Engineer: What surface does this minibinder cover on its target, the archaeal bifunctional protein GlmU? Here are the sequences.

Target: MAFFKDPTAIVESKKIGEGTKIWHFVHVRDGAEIGCDCVIGKSVYIDADVVIGDRVKIQNFVSVYKGVQIEDDVFIGPSVTFTNDLYPRAGSWDTCKIIPTIVKRGASIGANSTVVCGVTIEEYAMIGAGSVVTRDVPPLTLVYGNPAKVQGRVERDGVKV

Starting binder: GEEAVAYYLALLEEKLAILAELAEEAEASGYDPEDKDAAIDMALDVITVIYDLKDANNGEDEELAERLEEMKYALMRFMKFVDAQ

Predicted starting complex, target first:
């Protein structure tokens, strides 16, 4: 077994990297890819065809919907919400309305934040807890608030400059 | 509005001039830590003004909006380049 899976998790994907740990009640859809040495917290949902890099930590109660890409070394705090349809309607099943979101290497997203689809969170950016991200976040930048605004700069280790 | 756009355009021009000087100083010093920090800080400050300017423009001048987007990406690349030095 190349990765750990709690018995309560449903892992349909066959592309899970070595050293990854998948905890209670996680659902990983078929076609999803998860790299090596990740930690996937309790009750996380990972949609079909989502690609997650190496050494990613996704805390409890996060849904990673189709259209979201997560690069290496990303941290996603508990209860973070990604959207993937800017103008959703209950009667629409058209996947061409999915607008992508990219979370680049080393970025951190604080607990209970919302990331509105169509943004890029650049390398080592930091999103403060409880934020609503509606715009691209520059590299090495701290943002927070609703809507999230630039608050300062951070180092690669997360220390505010 | 039109008055806010003019204000932020002037501010953008002023900060770009300062950034150019800080970028030259960083290169001349071989990217000394203090010079790197100053250049990156100013680049972020310019990006912040770009966001204010985009808000003031509110999509009305499409050519300006396009130029601001391009400038934003160039500034992000600059920040990553300097950080890597």
């Amino acid at each position: 077994m190349a990765f750990f899976k709690d018995p309560t998790a449903i892992v349909e994907s066959k592309k899970i990297g070595e050293g990854t740990k998948i905890w209670h009640f996680v659902h990983v859809r078929d076609g999803a890819e998860i790299g090596c040495d990740c930690v996937i917290g309790k009750s996380v949902y990972i949609d079909a065809d989502v690609v997650i890099g190496d050494r990613v930590k996704i805390q409890n109660f996060v849904s990673v919907y189709k259209g979201v890409q997560i690069e290496d070394d990303v941290f996603i705090g508990p209860s973070v919400t990604f959207t993937n349809d800017l103008y959703p309607r209950a009667g629409s099943w058209d996947t061409c309305k999915i607008i992508p979101t990219i979370v680049k290497r080393g970025a951190s997203i604080g607990a209970n934040s919302t990331v509105v689809c169509g943004v890029t969170i650049e390398e080592y950016a930091m999103i403060g807890a409880g934020s609503v991200v509606t715009r691209d976040v520059p590299p090495l930048t701290l943002v927070y608030g609703n809507p999230a605004k630039v608050q300062g700069r951070v180092e690669r280790d997360g220390v505010k400059v | 509005g039109e008055e806010a756009v003019a204000y932020y355009l002037a501010l953008l021009e002023e900060k770009l001039a300062i950034l150019a000087e800080l970028a030259e100083e960083a290169e001349a010093s071989g990217y000394d830590p203090e010079d790197k920090d100053a250049a990156i800080d100013m680049a972020l400050d310019v990006i912040t003004v770009i966001y204010d300017l985009k808000d003031a423009n509110n999509g009305e001048d499409e050519e300006l909006a396009e130029r601001l987007e391009e400038m934003k990406y160039a500034l992000m690349r600059f920040m990553k380049f300097v950080d890597a030095q």

Analyst: The binder's second and third helices lie across loops and strands, where the target's Pro138, Pro139, Leu140 and Val150 form a nonpolar patch bordered by charged residues, including Arg135, Asp136 and Arg153. All structures and binding effects here are computed, and would take experiments to confirm. Each mutant is made from and compared with the template, meaning the best design so far.

Engineer: The binder's Leu44, in helix 2, rests against the target's Pro138, Thr141, Val150 and Arg153. Is alanine in place of Leu44 deleterious to binding?

Analyst: Yes, it is predicted to be deleterious, so leucine stays. No reliable bound arrangement emerges, but alanine's lone methyl group probably leaves a gap where leucine fills the surface.

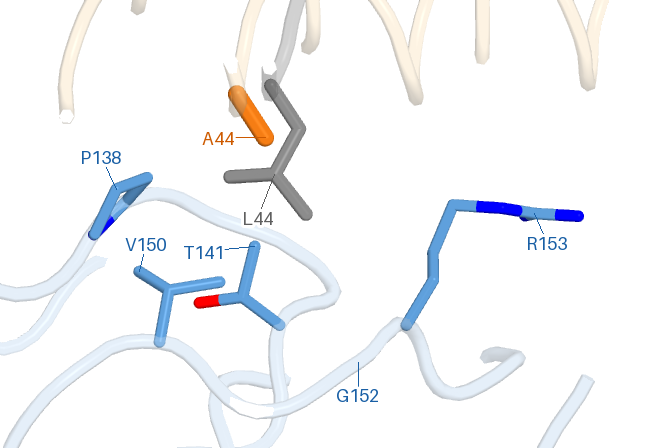
Alanine in place of Leu44, with the old side chain gray, the new one orange, and target Pro138, Thr141, Val150, Gly152 and Arg153 blue. Only one of the repeated predictions is pictured each time, with dashes for its possible hydrogen bonds; the text follows the consensus of the predictions, so the two can differ.

Engineer: Tyr51, on the same helix, lies against the target's Arg135 and hydrogen-bonds to the backbone of its Asp136. So if I introduce proline in place of Tyr51, does binding go down?

Analyst: Yes, predicted binding drops sharply, and the mutant cannot be placed with confidence. Proline lacks tyrosine's reach and hydroxyl, and probably distorts the helix too.

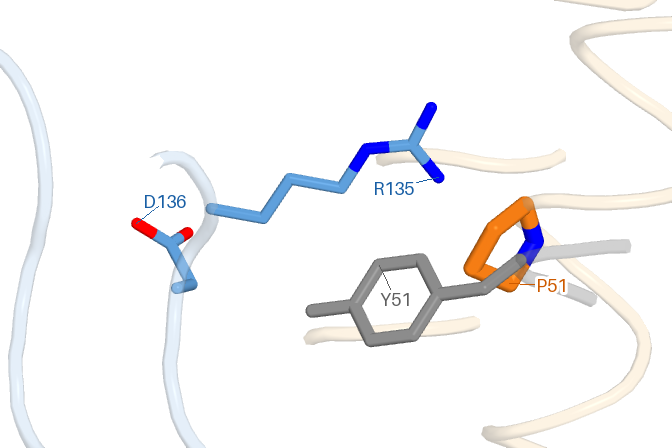
Proline in place of Tyr51, with target Arg135 and Asp136.

Engineer: Asp55 in helix 2 forms a salt bridge with the target's Arg135. With serine in place of Asp55, does the mutant bind more tightly than the template?

Analyst: No; computed binding is weaker. The new contacts are uncertain, but a short, neutral serine presumably cannot replace the attraction between opposite charges.

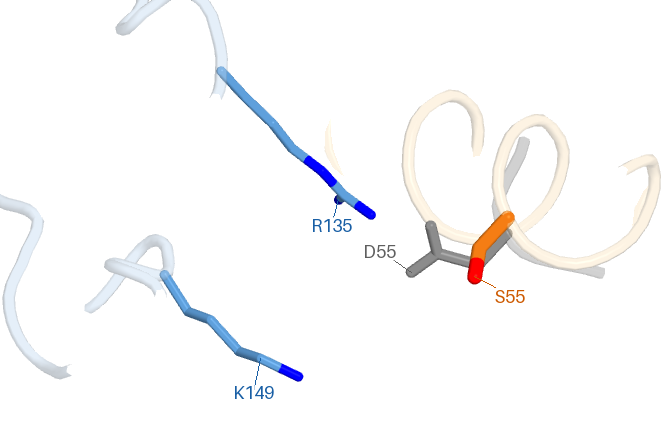
Serine in place of Asp55, with target Arg135 and Lys149.

Engineer: Asp41, also in helix 2, pairs with the target's Arg153. Might the mutant with leucine in place of Asp41 be expected to bind more poorly?

Analyst: Yes, poorer binding is expected. There is no dependable model of this complex, though losing the salt bridge is the likely cost.

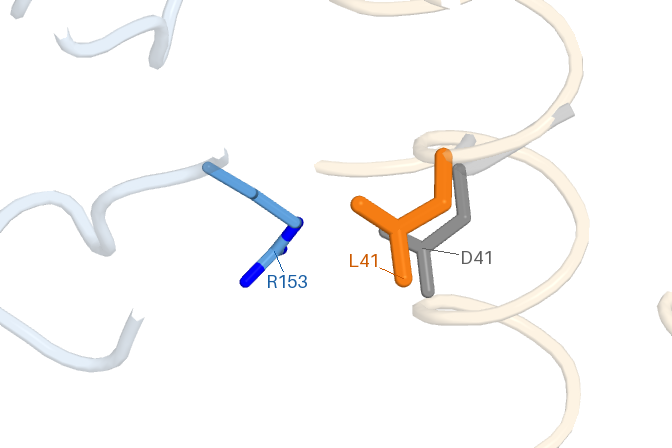
Leucine in place of Asp41, with target Arg153.

Engineer: Lys54 in helix 2 makes no consistent contact with the target. What consequence does methionine in place of Lys54 have?

Analyst: Predicted binding becomes stronger, and Met54 enters the template. It only grazes the target's Arg135, so the benefit may come more from removing a positive charge near that arginine than from added packing.

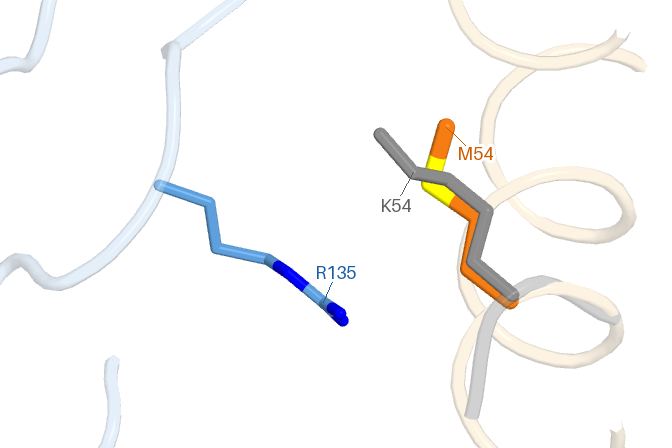
Methionine in place of Lys54, with target Arg135.

Engineer: I wonder how tryptophan in place of Asp55, the binder's salt-bridge partner for target Arg135, affects recognition.

Analyst: Modelled recognition suffers badly, with no convincing fit to the target. Like serine, tryptophan removes the negative charge, and its bulk may also crowd the interface.

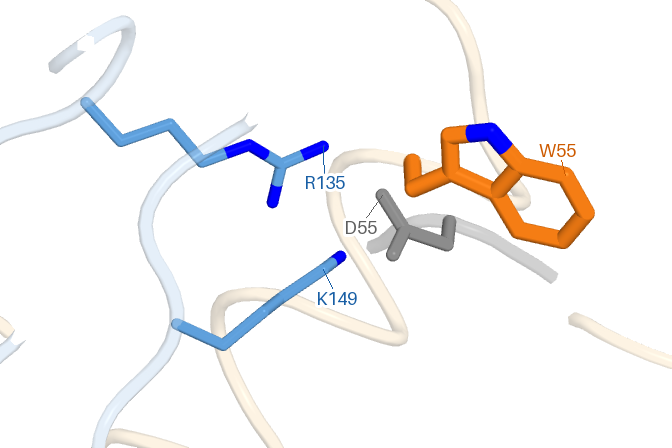
Tryptophan in place of Asp55, with target Arg135 and Lys149.

Engineer: The binder's Asp83, in helix 3, touches target Leu140 and forms a salt bridge with target Arg156. Is leucine in place of Asp83 deleterious?

Analyst: No; it is predicted to be advantageous, and joins Met54 in the template. Leu83 gives up the bridge but covers both Pro139 and Leu140 of the target. Elsewhere, binder Met54 settles against target Arg135, and binder Lys80 against target Glu122. The binder's Tyr73 loses its hydrogen bond to target Asp136, and its Met76 leaves target Glu122 and Pro139. Burying more of the nonpolar loop plausibly outweighs those losses.

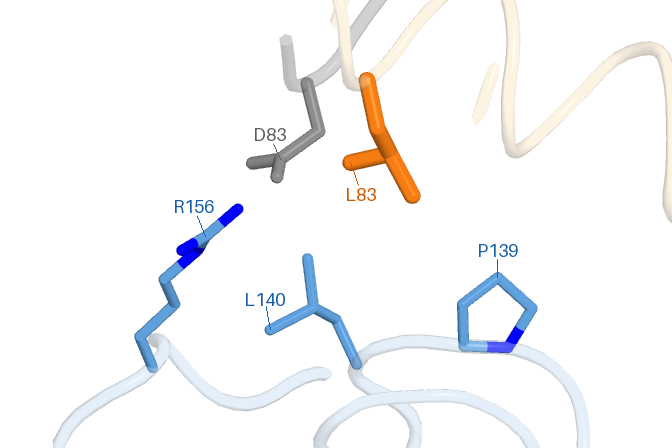
Leucine in place of Asp83, with target Pro139, Leu140 and Arg156.

Engineer: Met76 in helix 3 now sits against the target's Asp136 and Pro138. Does tyrosine in place of Met76 give tighter binding than the template?

Analyst: No; predicted binding is far weaker. Tyr76 contacts the target's Glu122, Pro138 and Pro139. Binder Tyr51 gains contact with target Asp136, while binder Asp52 and Lys80 form salt bridges with target Arg135 and Glu123, respectively. However, binder Leu44, Met54 and Met79 lose their respective contacts with target Thr141, Arg135 and Pro138. The rigid ring may shift how the helices sit, but these mixed changes don't clearly explain so large a loss.

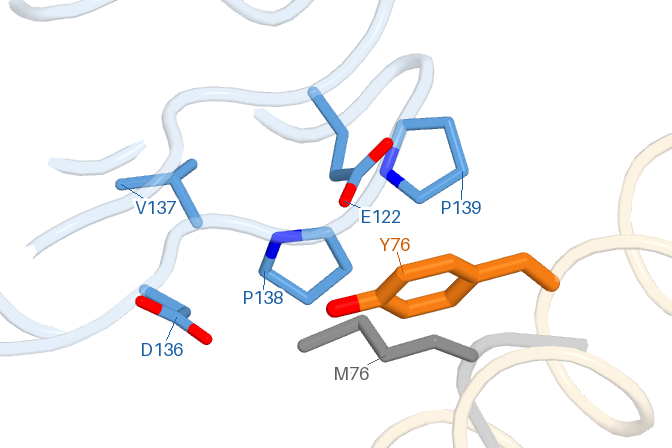
Tyrosine in place of Met76, with target Glu122, Asp136, Val137, Pro138 and Pro139.

Engineer: The binder's Tyr51 still meets target Arg135 and bonds to the backbone of target Asp136. Might phenylalanine in place of Tyr51 be expected to weaken binding?

Analyst: Yes, much poorer binding is expected. The ring remains against Arg135, but the hydrogen bond disappears. Since phenylalanine lacks only the hydroxyl, that bond appears to be a major contribution.

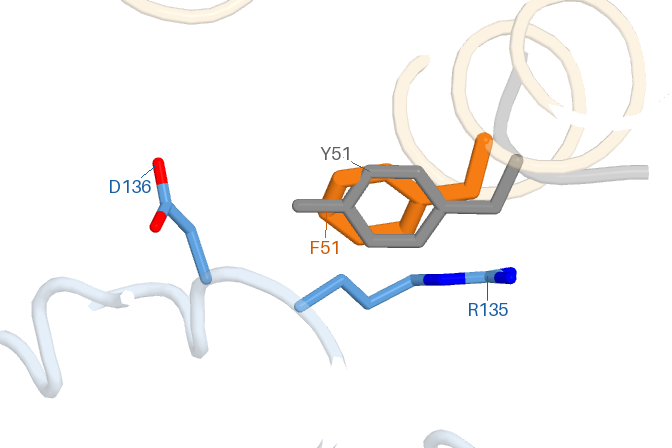
Phenylalanine in place of Tyr51, with target Arg135 and Asp136.

Engineer: Asp37 in helix 2 makes another salt bridge to the target's Arg153. What consequence does arginine in place of Asp37 have?

Analyst: Computed binding becomes weaker. Arg37 puts a positive charge close to Arg153, and trading attraction for repulsion probably outweighs a new backbone hydrogen bond between binder Tyr51 and target Arg135.

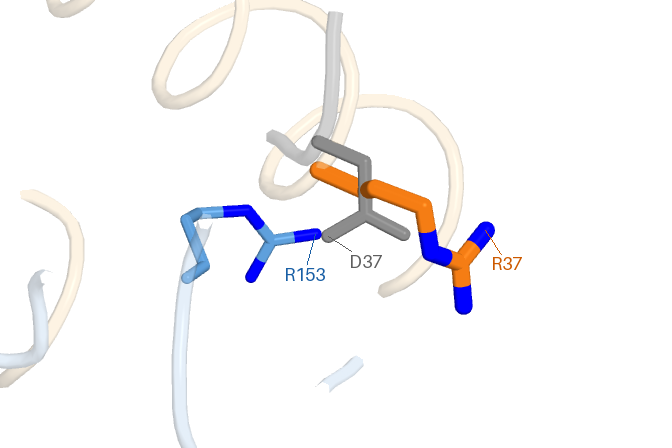
Arginine in place of Asp37, with target Arg153.

Engineer: Could you help me understand how arginine in place of Tyr51 affects recognition, given the tyrosine's contacts with target Arg135 and Asp136?

Analyst: Recognition is predicted to suffer greatly, and the binder's position is uncertain. Arginine removes both ring and hydroxyl, and may repel Arg135. Proline, phenylalanine and arginine all fare much worse, suggesting a specific need for tyrosine.

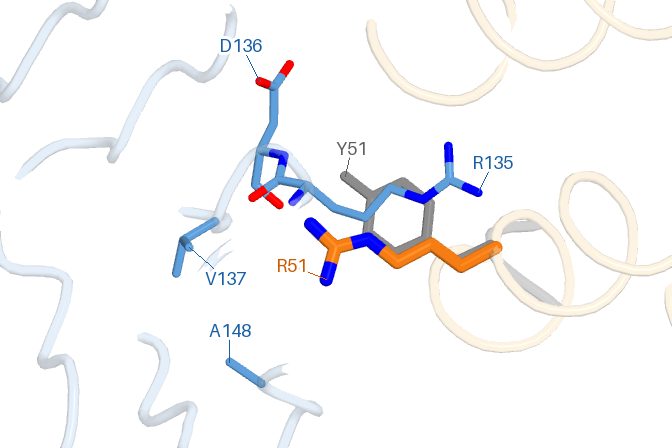
Arginine in place of Tyr51, overlaid on the template's pose, with target Arg135, Asp136, Val137 and Ala148.

Engineer: Lys72 in helix 3 forms a salt bridge with the target's Asp136. So if I introduce leucine in place of Lys72, does binding go down?

Analyst: Yes, predicted binding drops steeply. Leu72 finds no lasting contact with the target. It is shorter and uncharged, so it probably leaves the Asp136 carboxylate without a partner and offers no packing in return.

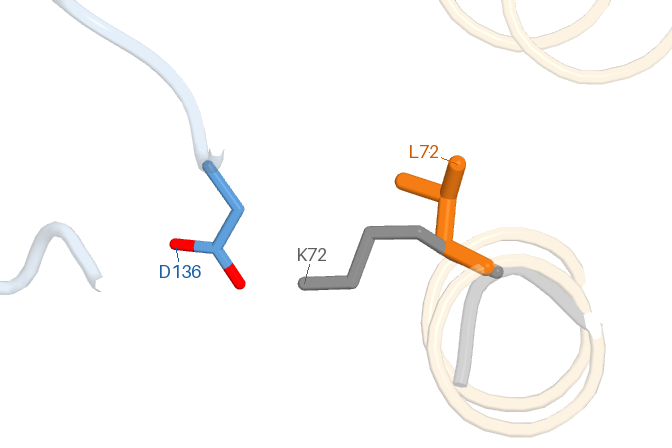
Leucine in place of Lys72, with target Asp136.

Engineer: The binder's Leu44 nestles among target Pro138, Thr141, Val150 and Arg153. With tryptophan in place of Leu44, does the mutant bind more tightly than the template?

Analyst: No; modelled binding is far weaker, and no trustworthy complex emerges. Tryptophan is probably too large for a space that alanine underfills.

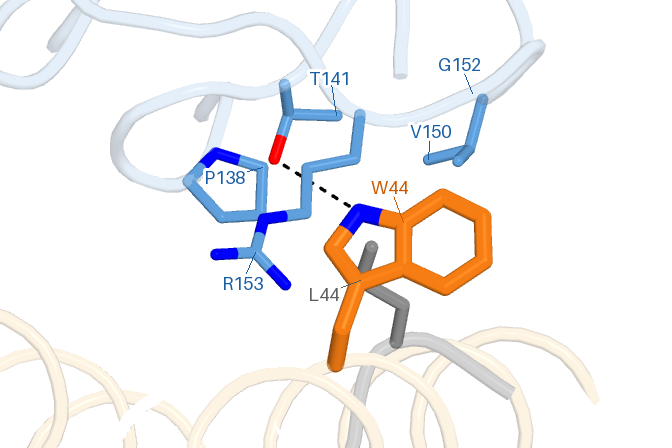
Tryptophan in place of Leu44, with target Pro138, Thr141, Val150, Gly152 and Arg153.

Engineer: Ile40 in helix 2 leans on the target's Arg153. Might the mutant with leucine in place of Ile40 bind more poorly?

Analyst: No; it is expected to bind better, and Leu40 goes into the template. It touches the same arginine, so the contacts don't explain the gain. Leucine's different branching may fit more comfortably, and it generally suits a helix better than isoleucine does.

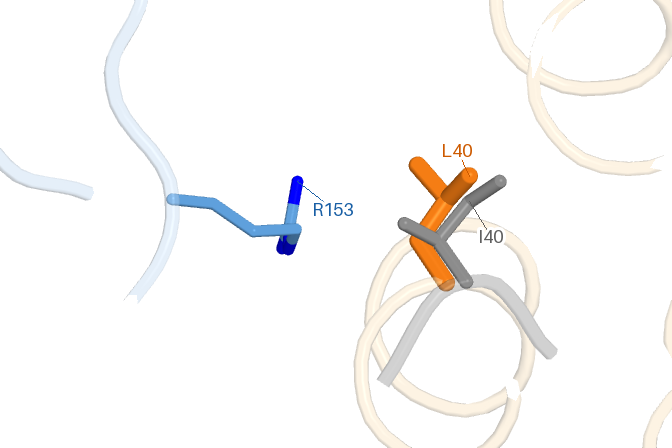
Leucine in place of Ile40, with target Arg153.

Engineer: Ala65 in helix 3 has no persistent contact with the target. What consequence does serine in place of Ala65 have?

Analyst: Essentially none; predicted binding is about the same, and the template keeps alanine. Serine doesn't engage the target either, presumably because this position lies outside the interface.

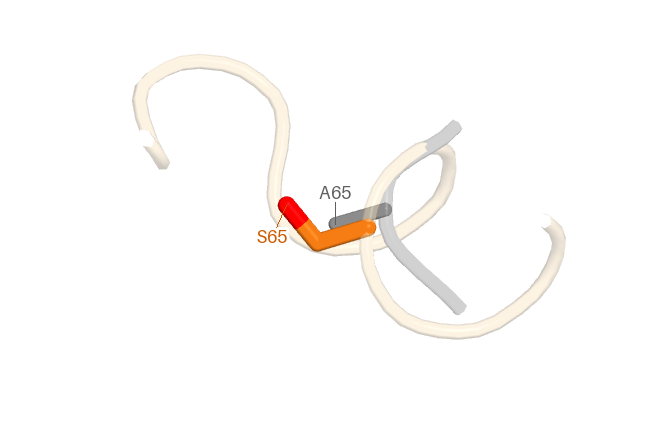
Serine in place of Ala65, with no target residue near enough to be drawn.

Engineer: Which design is best overall?

Analyst: The one with leucine in place of Ile40, methionine in place of Lys54 and leucine in place of Asp83. It is predicted to bind far better than the starting binder, and its interface is modelled with confidence.

Final binder: GEEAVAYYLALLEEKLAILAELAEEAEASGYDPEDKDAALDMALDVITVIYDLMDANNGEDEELAERLEEMKYALMRFMKFVLAQ

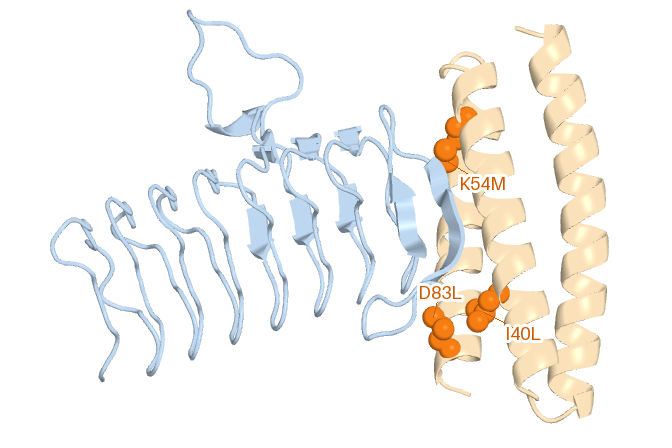
The whole final complex, with the target pale blue, the binder pale orange and the side chains that differ from the start as orange spheres.

Engineer: What does this target want from a binder?

Analyst: The predictions favor complementary charges around a closely fitted nonpolar centre. On the binder, that means Asp37 and Asp41 facing target Arg153, Asp55 facing target Arg135, and Lys72 facing target Asp136. They also favor binder Tyr51, with its ring against Arg135 and its hydroxyl available to the Asp136 backbone.

For packing, they favor medium-sized nonpolar side chains on the binder: Leu44 between target Pro138 and Val150, Leu40 along target Arg153, Met54 beside target Arg135, and Leu83 over target Pro139 and Leu140, where covering the loop seems worth more than a salt bridge.

They argue against removing or reversing the charges at binder positions 37, 41, 55 and 72, replacing Tyr51 even with phenylalanine, making position 44 much smaller or larger, and exchanging the flexible Met76 for tyrosine.